Interviewer: The site on LolA, an outer membrane lipoprotein carrier protein from Ignavibacteriota, mixes greasy side chains with polar and charged ones. How does a nanobody cover the former without stranding the latter?

The target sequence is: MKIFISLLFFLTSTFSFAQTAESVLKSLQNKFDSISDITADIVQNSGGKSVGNGKMFFKKDNNLRIEFGKQTIISDGITTWNFNKKDNKVIISNYDETGSGLLSINYLVYQYPSECDLSLLSEGSNPILVLTPKSKRNNLGEVKLDITKENLIDKVIVSNPATGIMEITFSNYKLNQSLPDSQFIFTVPEGTTVVDLR

The starting nanobody is: QVQLQESGGGLVQAGGSLRLSCAASGSTFSIVGMGWYRQAPGKQRELLASIYSNGTTNYADSVKDRFTISRDNAKNTVYLQINSLKPEDTAVYYCNSYVKGPFGFLLPYWGQGTQVTVSS

Co-folded model of the target and the binder:
Amino acid sequence: MKIFISLLFFLTSTFSFAQTAESVLKSLQNKFDSISDITADIVQNSGGKSVGNGKMFFKKDNNLRIEFGKQTIISDGITTWNFNKKDNKVIISNYDETGSGLLSINYLVYQYPSECDLSLLSEGSNPILVLTPKSKRNNLGEVKLDITKENLIDKVIVSNPATGIMEITFSNYKLNQSLPDSQFIFTVPEGTTVVDLR
Amino acid sequence: QVQLQESGGGLVQAGGSLRLSCAASGSTFSIVGMGWYRQAPGKQRELLASIYSNGTTNYADSVKDRFTISRDNAKNTVYLQINSLKPEDTAVYYCNSYVKGPFGFLLPYWGQGTQVTVSS
Repeated sequence: MKIFISLLFFLTSTFSFAQTAESVLKSLQNKFDSISDITADIVQNSGGKSVGNGKMFFKKDNNLRIEFGKQTIISDGITTWNFNKKDNKVIISNYDETGSGLLSINYLVYQYPSECDLSLLSEGSNPILVLTPKSKRNNLGEVKLDITKENLIDKVIVSNPATGIMEITFSNYKLNQSLPDSQFIFTVPEGTTVVDLR
Repeated sequence: QVQLQESGGGLVQAGGSLRLSCAASGSTFSIVGMGWYRQAPGKQRELLASIYSNGTTNYADSVKDRFTISRDNAKNTVYLQINSLKPEDTAVYYCNSYVKGPFGFLLPYWGQGTQVTVSS
């Protein structure tokens, strides 16, 4: 009676999950789905020089406050106020996700990527996601997202036809701090020039 | 990029009139508003008039009776009609525009200026 001992070679396949541009975007969106509010520091650079710094505040769903130098942008998802302290002027417009710019989380993370072809410039724990607009009539241009290992945005680089290459770096994230709704209300200061474009 | 070119300046006698023009070119669809400023030697640049995409206009009190801003949307050009000129109106007149940038900020772009000289 011959006992055949079959040596079963267990090939331990290390599952290597191929990182794709679509998987990077999905991970980013999943992270931001879980966040109720955001505070972050911002620095704007142009041509390798810092041109200013400020703070960004976001609260779901469409509440935005940006303080940057002498400018304040506030939106409640219906109306956008753009206040300039130097000129003592506020420009009021209807909320438009495209018109609120790339500092709107809803536009940057959800809407603009849907209008783009996606690619990776860099892979790994800190990927660089490239958003290339499908339409040549798009006036925003190519966007690169430097993404942290926590699936937050470290940097946004835009190649814009009107302004050239501009970038915003984010740091010092504070998440889910129960930001008060009063952060997202603009009260027109006395003596302010009002330009209503609605 | 947005480029602004002023024209229409020059030498004029007191009591005379000029029409300044500012032609915008480049990526002009992002322009929210345009305005006219002036700067006399040794003085700060002063806002004179502005016109916005919805047709709203604003004037400095010092010029509202003599100056009129207007726009030709087809030509992306704004005009400043300057009447009843006085020697103290002598300055370099600048056009500017506010352009909505990709991050939502309003970015000022300036022309090179056009000299207005009013002789007594």

Designer: Every structure and binding outcome here is computed, and none is measured. Numbering is sequential along each chain, without an antibody scheme. Mutations are in the nanobody, and the residues they touch are LolA's.

Interviewer: Take Asn58Leu/Leu107Asp. Asn58 in CDR2 grazes Thr193 and Val195, while Leu107 in CDR3 rests on Thr163 and Met166. How is this design predicted to fare against the start?

Designer: It fares better and becomes the current lead. Leu58 packs against Val195, while Asp107 only brushes Gln71. The added hydrophobic contact may help, but either mutation could be responsible.

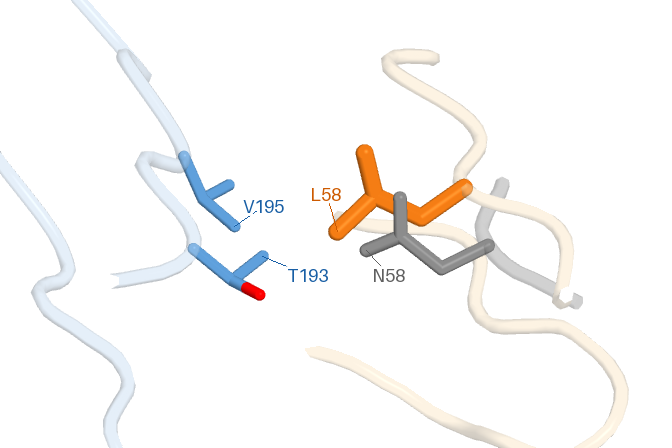
Asn58Leu beside LolA's Thr193 and Val195, with the old side chain gray, the new one orange and target residues blue. The close-ups each come from a single predicted structure, whose polar contacts are dashed; a bond that most other predictions lack is treated as absent in the text.

Interviewer: Now Tyr52Leu/Phe103Tyr. Tyr52 in CDR2 hydrogen-bonds to Lys89 and touches Val195 and Leu197. Phe103 in CDR3 nestles among LolA's Leu102, Leu103, Val156, Val158, Met166, Glu167 and Ile168. Would predicted binding be unaffected?

Designer: No, it would drop sharply. The pose shifts, Leu52 keeps only Leu197, and Tyr103 hydrogen-bonds to Gln44 while losing much of the pocket. A hydroxyl may suit that greasy space poorly, though the lost Lys89 bond could also matter.

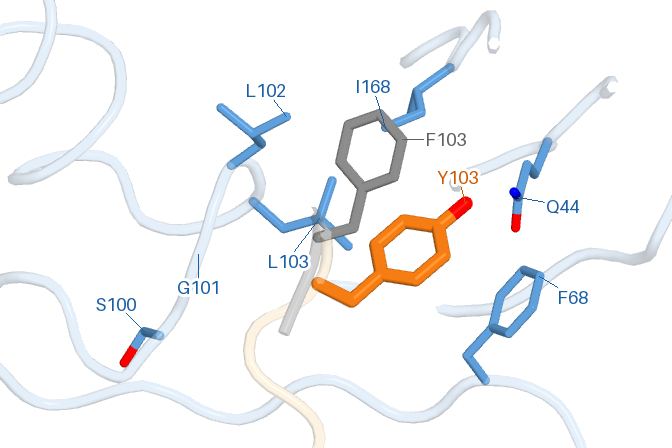
Phe103Tyr with LolA's Gln44, Phe68, Leu102, Leu103 and Ile168.

Interviewer: Phe29 in CDR1 leans on Asn139. Predicted gain, loss or no change from Phe29Tyr?

Designer: Essentially no change, so the lead stays. Tyrosine makes the same contact, and its hydroxyl apparently adds little.

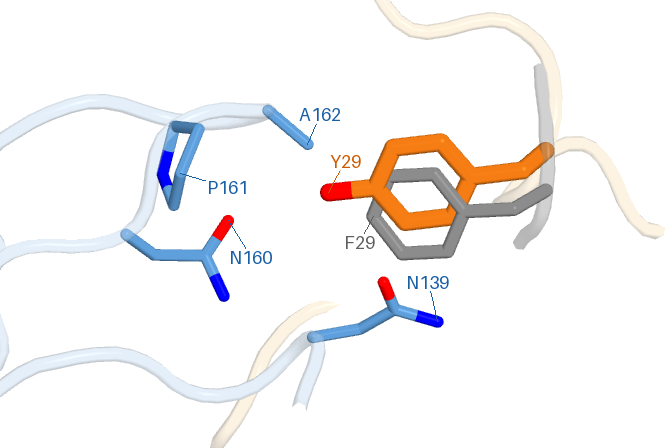
Phe29Tyr near LolA's Asn139 and Ala162.

Interviewer: Asn54 in CDR2 bonds to Asp196's backbone and touches Leu197. Phe105 in CDR3 contacts Ile66, Phe68, Gln71, Ile73 and Leu103. Is modelled binding up, down or flat with Asn54His/Phe105Asp?

Designer: Far down. The pose moves, His54 finds no stable partner, and Asp105 only skims Gln71, Ile73 and Asn82. Putting a charge on a hydrophobic patch is probably costly, but the Asp196 bond disappears too.

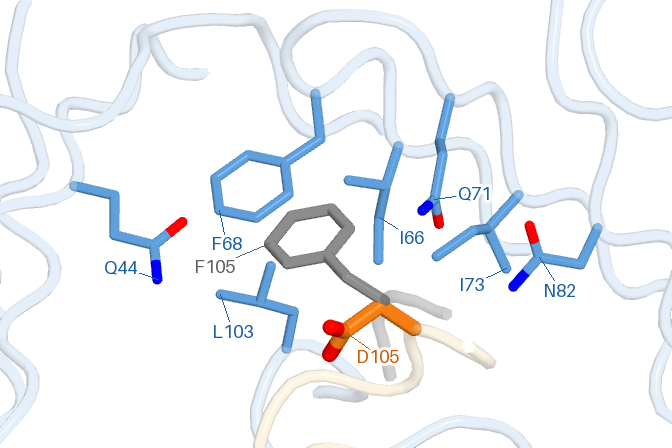
Phe105Asp with LolA's Ile66, Phe68, Gln71, Ile73 and Leu103.

Interviewer: How is Phe103Met/Phe105Tyr, changing both rings in those hydrophobic sites, expected to compare with the current lead?

Designer: It fares worse. Met103 loses Val156, Val158 and Glu167, while Tyr105 keeps its neighbours except Gln71. Methionine may fill the pocket less completely, although the hydroxyl could share the blame.

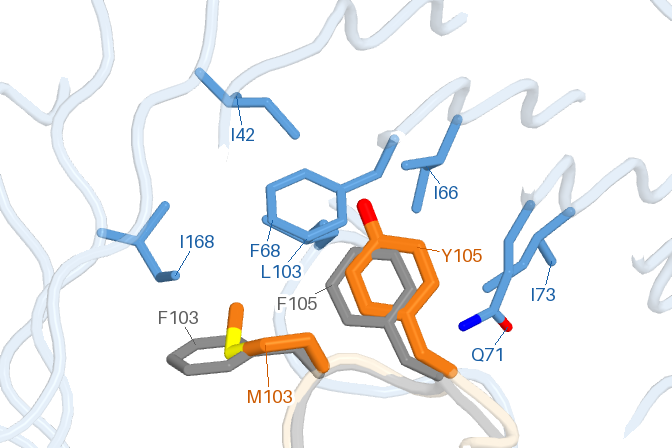
Phe103Met/Phe105Tyr among LolA's Ile66, Phe68, Ile73, Leu103 and Ile168.

Interviewer: Val32 in CDR1 touches Ile91. Pro102 in CDR3 makes a backbone hydrogen bond with LolA's Leu102 and packs against Val158 and Met166. Would Val32Trp/Pro102Met leave predicted binding alone?

Designer: No, it would fall steeply. Trp32 adds Leu197 and Met102 adds Leu140, Asn160 and Thr163, but the backbone bond goes. Proline may hold the loop in shape, or tryptophan may crowd the interface.

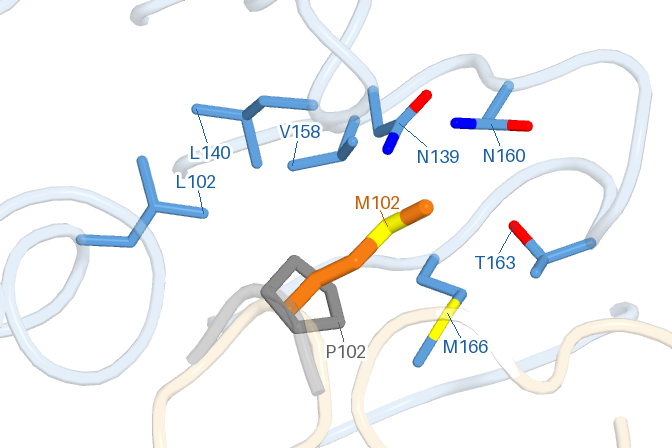
Pro102Met with LolA's Leu102, Leu140, Val158 and Met166.

Interviewer: Thr56 in CDR2 just reaches Asp196. Computed gain, loss or no change from Thr56Met?

Designer: No real change, and it is not kept. Met56 lies against Val195, perhaps too peripherally to matter.

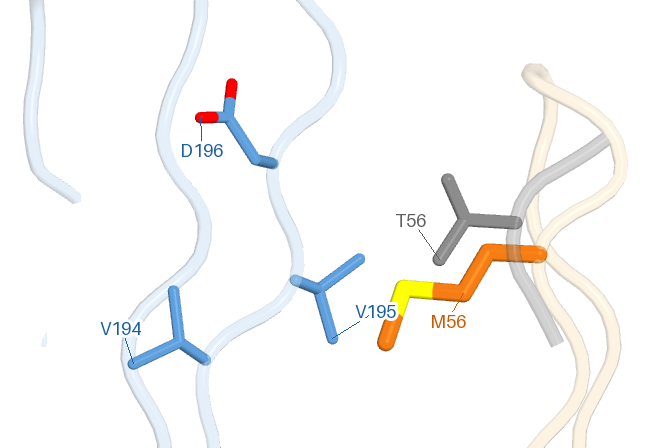
Thr56Met beside LolA's Val195 and Asp196.

Interviewer: Leu106 in CDR3 bonds through its backbone to Gln71 and packs against Asn82 and Ile91. Is the prediction up, down or flat for Leu106Ile?

Designer: Up, making this the current lead. Ile106 has the same partners, so contacts don't explain it. Branching nearer the backbone might steady the loop.

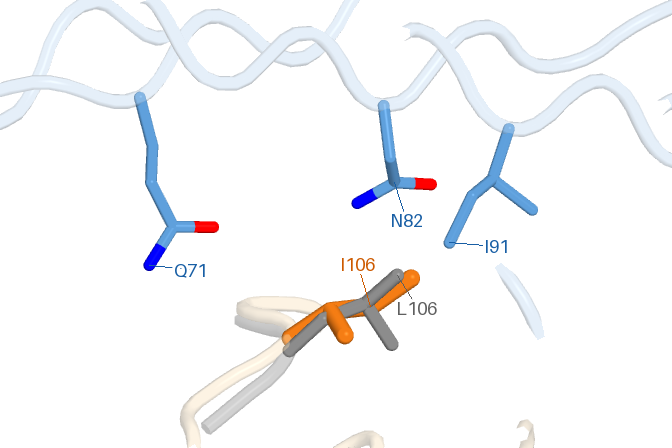
Leu106Ile with LolA's Gln71, Asn82 and Ile91.

Interviewer: Ser53 in CDR2 grazes Leu197, and Tyr98 in CDR3 now only brushes Asp87 and Lys89. How does Ser53Ile/Tyr98Glu fare in the predictions?

Designer: Better, and both mutations carry forward. Ile53 packs against Leu197, and Glu98 forms a salt bridge with Lys89. Each matches its partner's chemistry, so either or both could contribute.

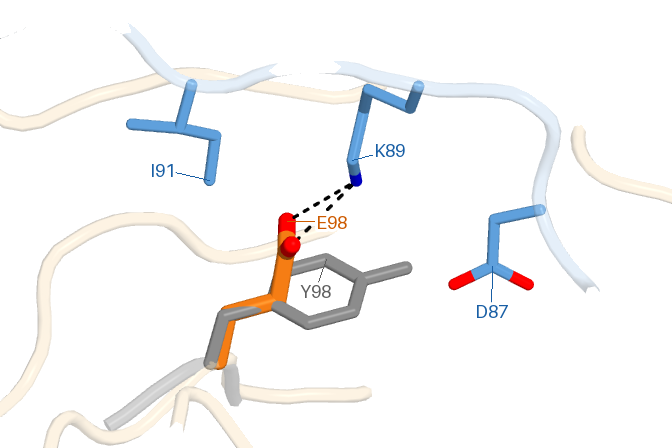
Tyr98Glu near LolA's Asp87, Lys89 and Ile91.

Interviewer: Tyr52 still engages Lys89 and Val195, and Ile106 touches Asn82 and Ile91. Would Tyr52Glu/Ile106Ala leave modelled binding unaffected?

Designer: No, it would drop a long way. Glu52 gains a salt bridge to Lys89, but Ala106 keeps only the backbone bond to Gln71, and the nanobody's Glu98 sits near LolA's Asp87. Lost packing and crowded negative charges plausibly outweigh the bridge.

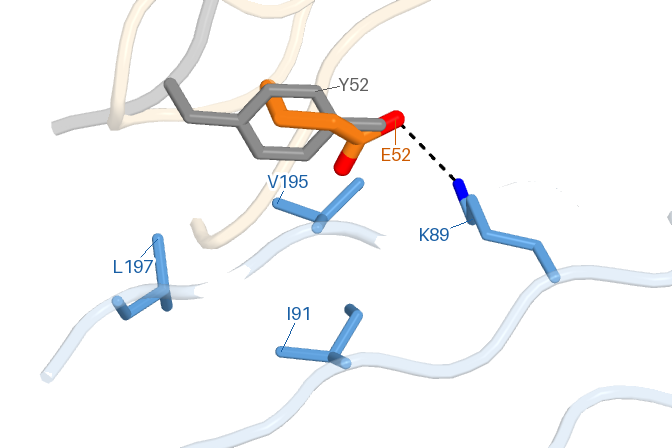
Tyr52Glu with LolA's Lys89, Val195 and Leu197.

Interviewer: Asn54 retains its Asp196 bond, while Lys100 in CDR3 lightly touches Asn82, Ser93 and Gly99. Expected gain, loss or no change from Asn54Asp/Lys100Ser?

Designer: A large loss. Asp54 keeps Leu197 but loses the bond, and Ser100 has no lasting contact. Aspartate lacks asparagine's hydrogen-bond donor, a possible cause, though losing the lysine may also count.

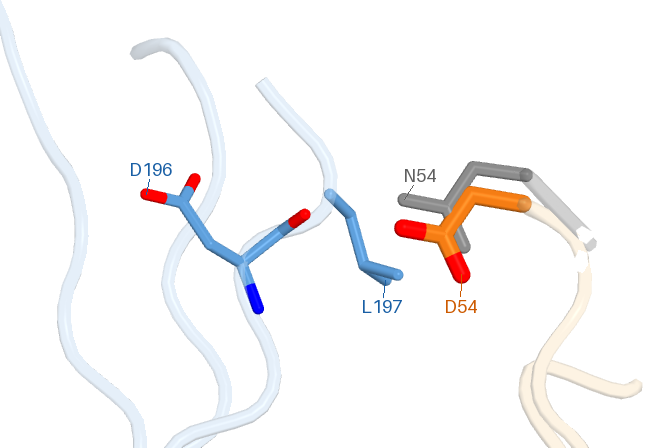
Asn54Asp beside LolA's Asp196 and Leu197.

Interviewer: Gly104 in CDR3 has a backbone bond to Asn82. Up, down or flat for Gly104Asp, as modelled?

Designer: Flat, so glycine stays. Asp104 keeps that bond, touches LolA's Ser100 and bonds to Gly101's backbone. Those gains may merely repay the cost of shedding water.

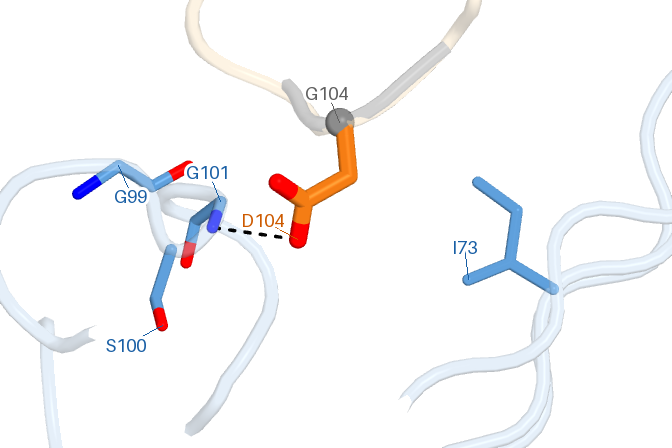
Gly104Asp near LolA's Ser100 and Gly101.

Interviewer: How is Phe29Ser, removing the ring that rests on Asn139, predicted to fare?

Designer: About equally, leaving the lead unchanged. Ser29 hydrogen-bonds to Asn139 instead, suggesting the ring is dispensable.

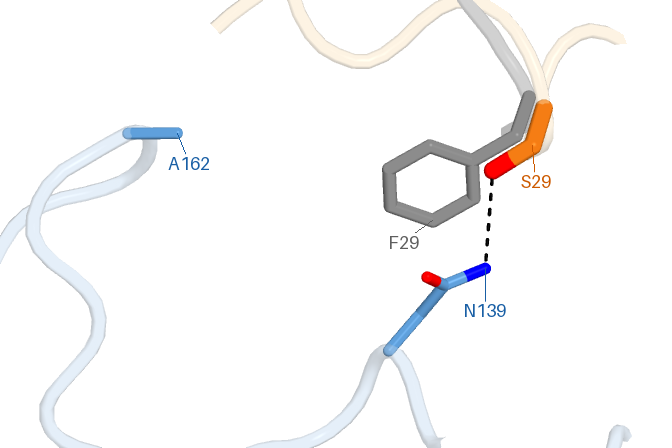
Phe29Ser with LolA's Asn139 and Ala162.

Interviewer: Ile106Leu restores leucine against Asn82 and Ile91. Would computed binding be unaffected?

Designer: No, it would drop. Leu106 keeps the same partners, but elsewhere the nanobody's Asp107 loses a hydrogen bond to Gln71. This fits isoleucine positioning the loop more favourably.

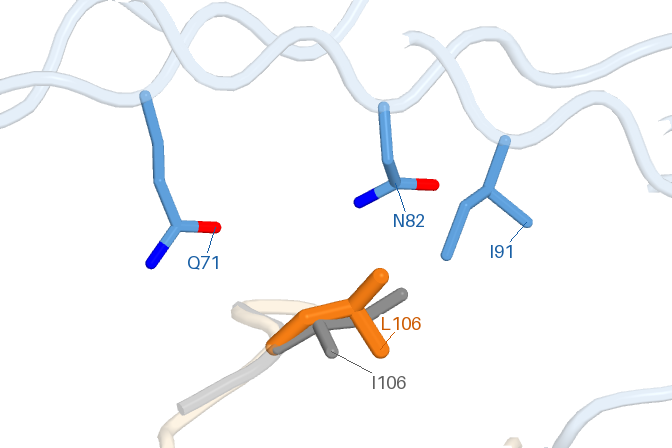
Ile106Leu with LolA's Gln71, Asn82 and Ile91.

Interviewer: Tyr52Leu/Ile106Pro alters the residues bonded to Lys89 and Gln71. Predicted gain, loss or no change?

Designer: A large loss, with no reliable pose from which to read contacts. Leucine lacks the hydroxyl, and proline lacks a backbone NH and restricts the loop. Either might be disruptive.

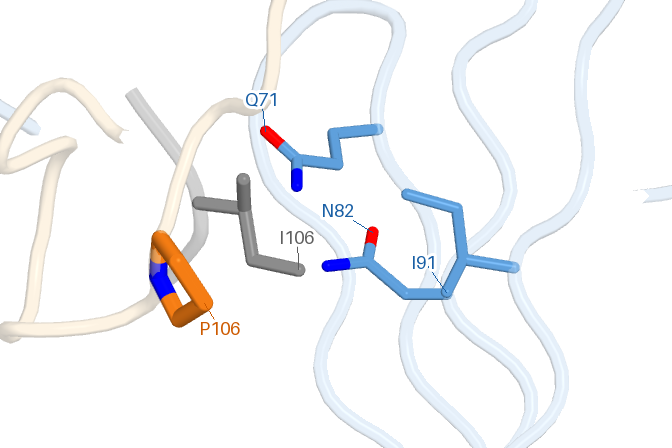
Ile106Pro with LolA's Gln71, Asn82 and Ile91.

Interviewer: Ser30 in CDR1 grazes Ala162, and Phe105 covers the patch around Phe68. Is expected binding up, down or flat with Ser30Leu/Phe105Leu?

Designer: Flat, so neither is kept. Leu30 finds no steady partner, and Leu105 holds Phe68, Gln71 and Ile73 but releases Ile66 and Leu103. A smaller hydrophobe may suffice, though new CDR1 contacts with Asn139 and Leu140 could be compensating.

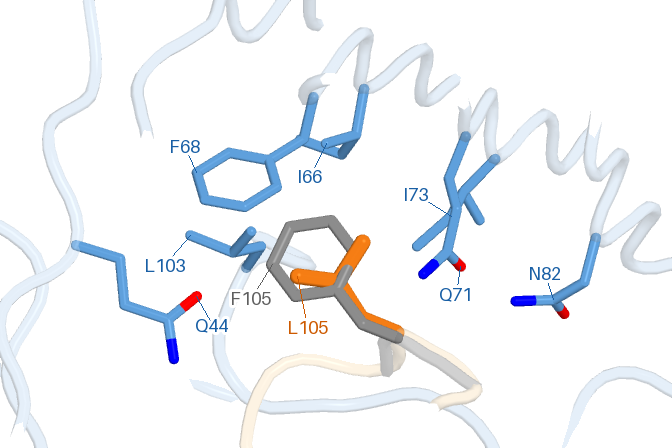
Phe105Leu among LolA's Ile66, Phe68, Gln71, Ile73 and Leu103.

Interviewer: Phe29Leu/Asn54Asp changes the residues touching Asn139 and Asp196. How does it compare with the current lead in the predictions?

Designer: It fares worse. Leu29 loses steady contact, and Asp54 again lacks the Asp196 bond. Since position 29 tolerates tyrosine and serine, aspartate is the likelier cause, though it never appears alone.

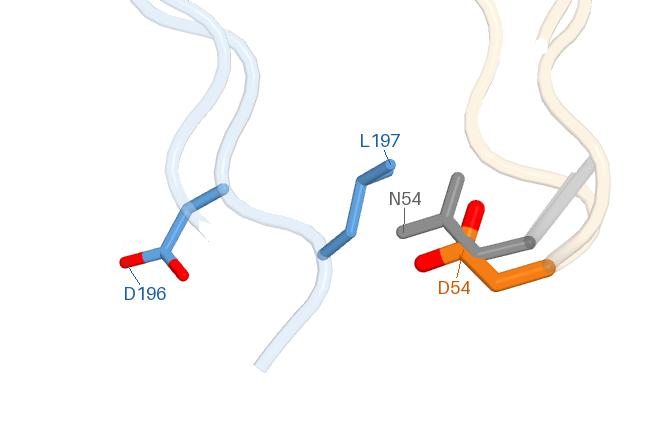
Asn54Asp with LolA's Asp196 and Leu197.

Interviewer: Which design is best overall?

Designer: The one carrying Ser53Ile/Asn58Leu/Tyr98Glu/Leu106Ile/Leu107Asp. It is predicted to bind far better than the start, with a confidently modelled interface in which Leu58 now rests on Thr193.

Its sequence is: QVQLQESGGGLVQAGGSLRLSCAASGSTFSIVGMGWYRQAPGKQRELLASIYINGTTLYADSVKDRFTISRDNAKNTVYLQINSLKPEDTAVYYCNSEVKGPFGFIDPYWGQGTQVTVSS

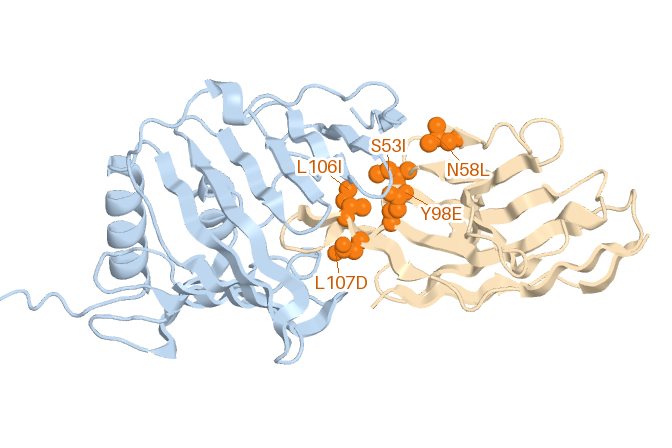
The final complex, with LolA pale blue, the nanobody pale orange and side chains that differ from the start as orange spheres.

Interviewer: What does this target want from a binder?

Designer: The predictions favour a hydrophobic CDR3 core: proline at 102 with its backbone bond, phenylalanine at 103 filling the pocket, phenylalanine or perhaps leucine at 105, and isoleucine at 106. Around it, they favour Tyr52 and Glu98 facing LolA's Lys89, Asn54 bonding to its Asp196 backbone, and Asp107 reaching its Gln71. Hydrophobes at 53 and 58 suit the target stretch from Thr193 to Leu197. Nanobody positions 29, 56 and 104 tolerate the changes tried.

The predictions disfavour hydroxyls or charge at 103 and 105, acids at 52 and 54, alanine or proline at 106, and extra bulk at 32 and 102. Those warnings come from paired mutations, so individual blame remains uncertain. Throughout, the favoured designs keep the core and its hydrogen bonds intact, and extra contacts alone are no promise of better predicted binding.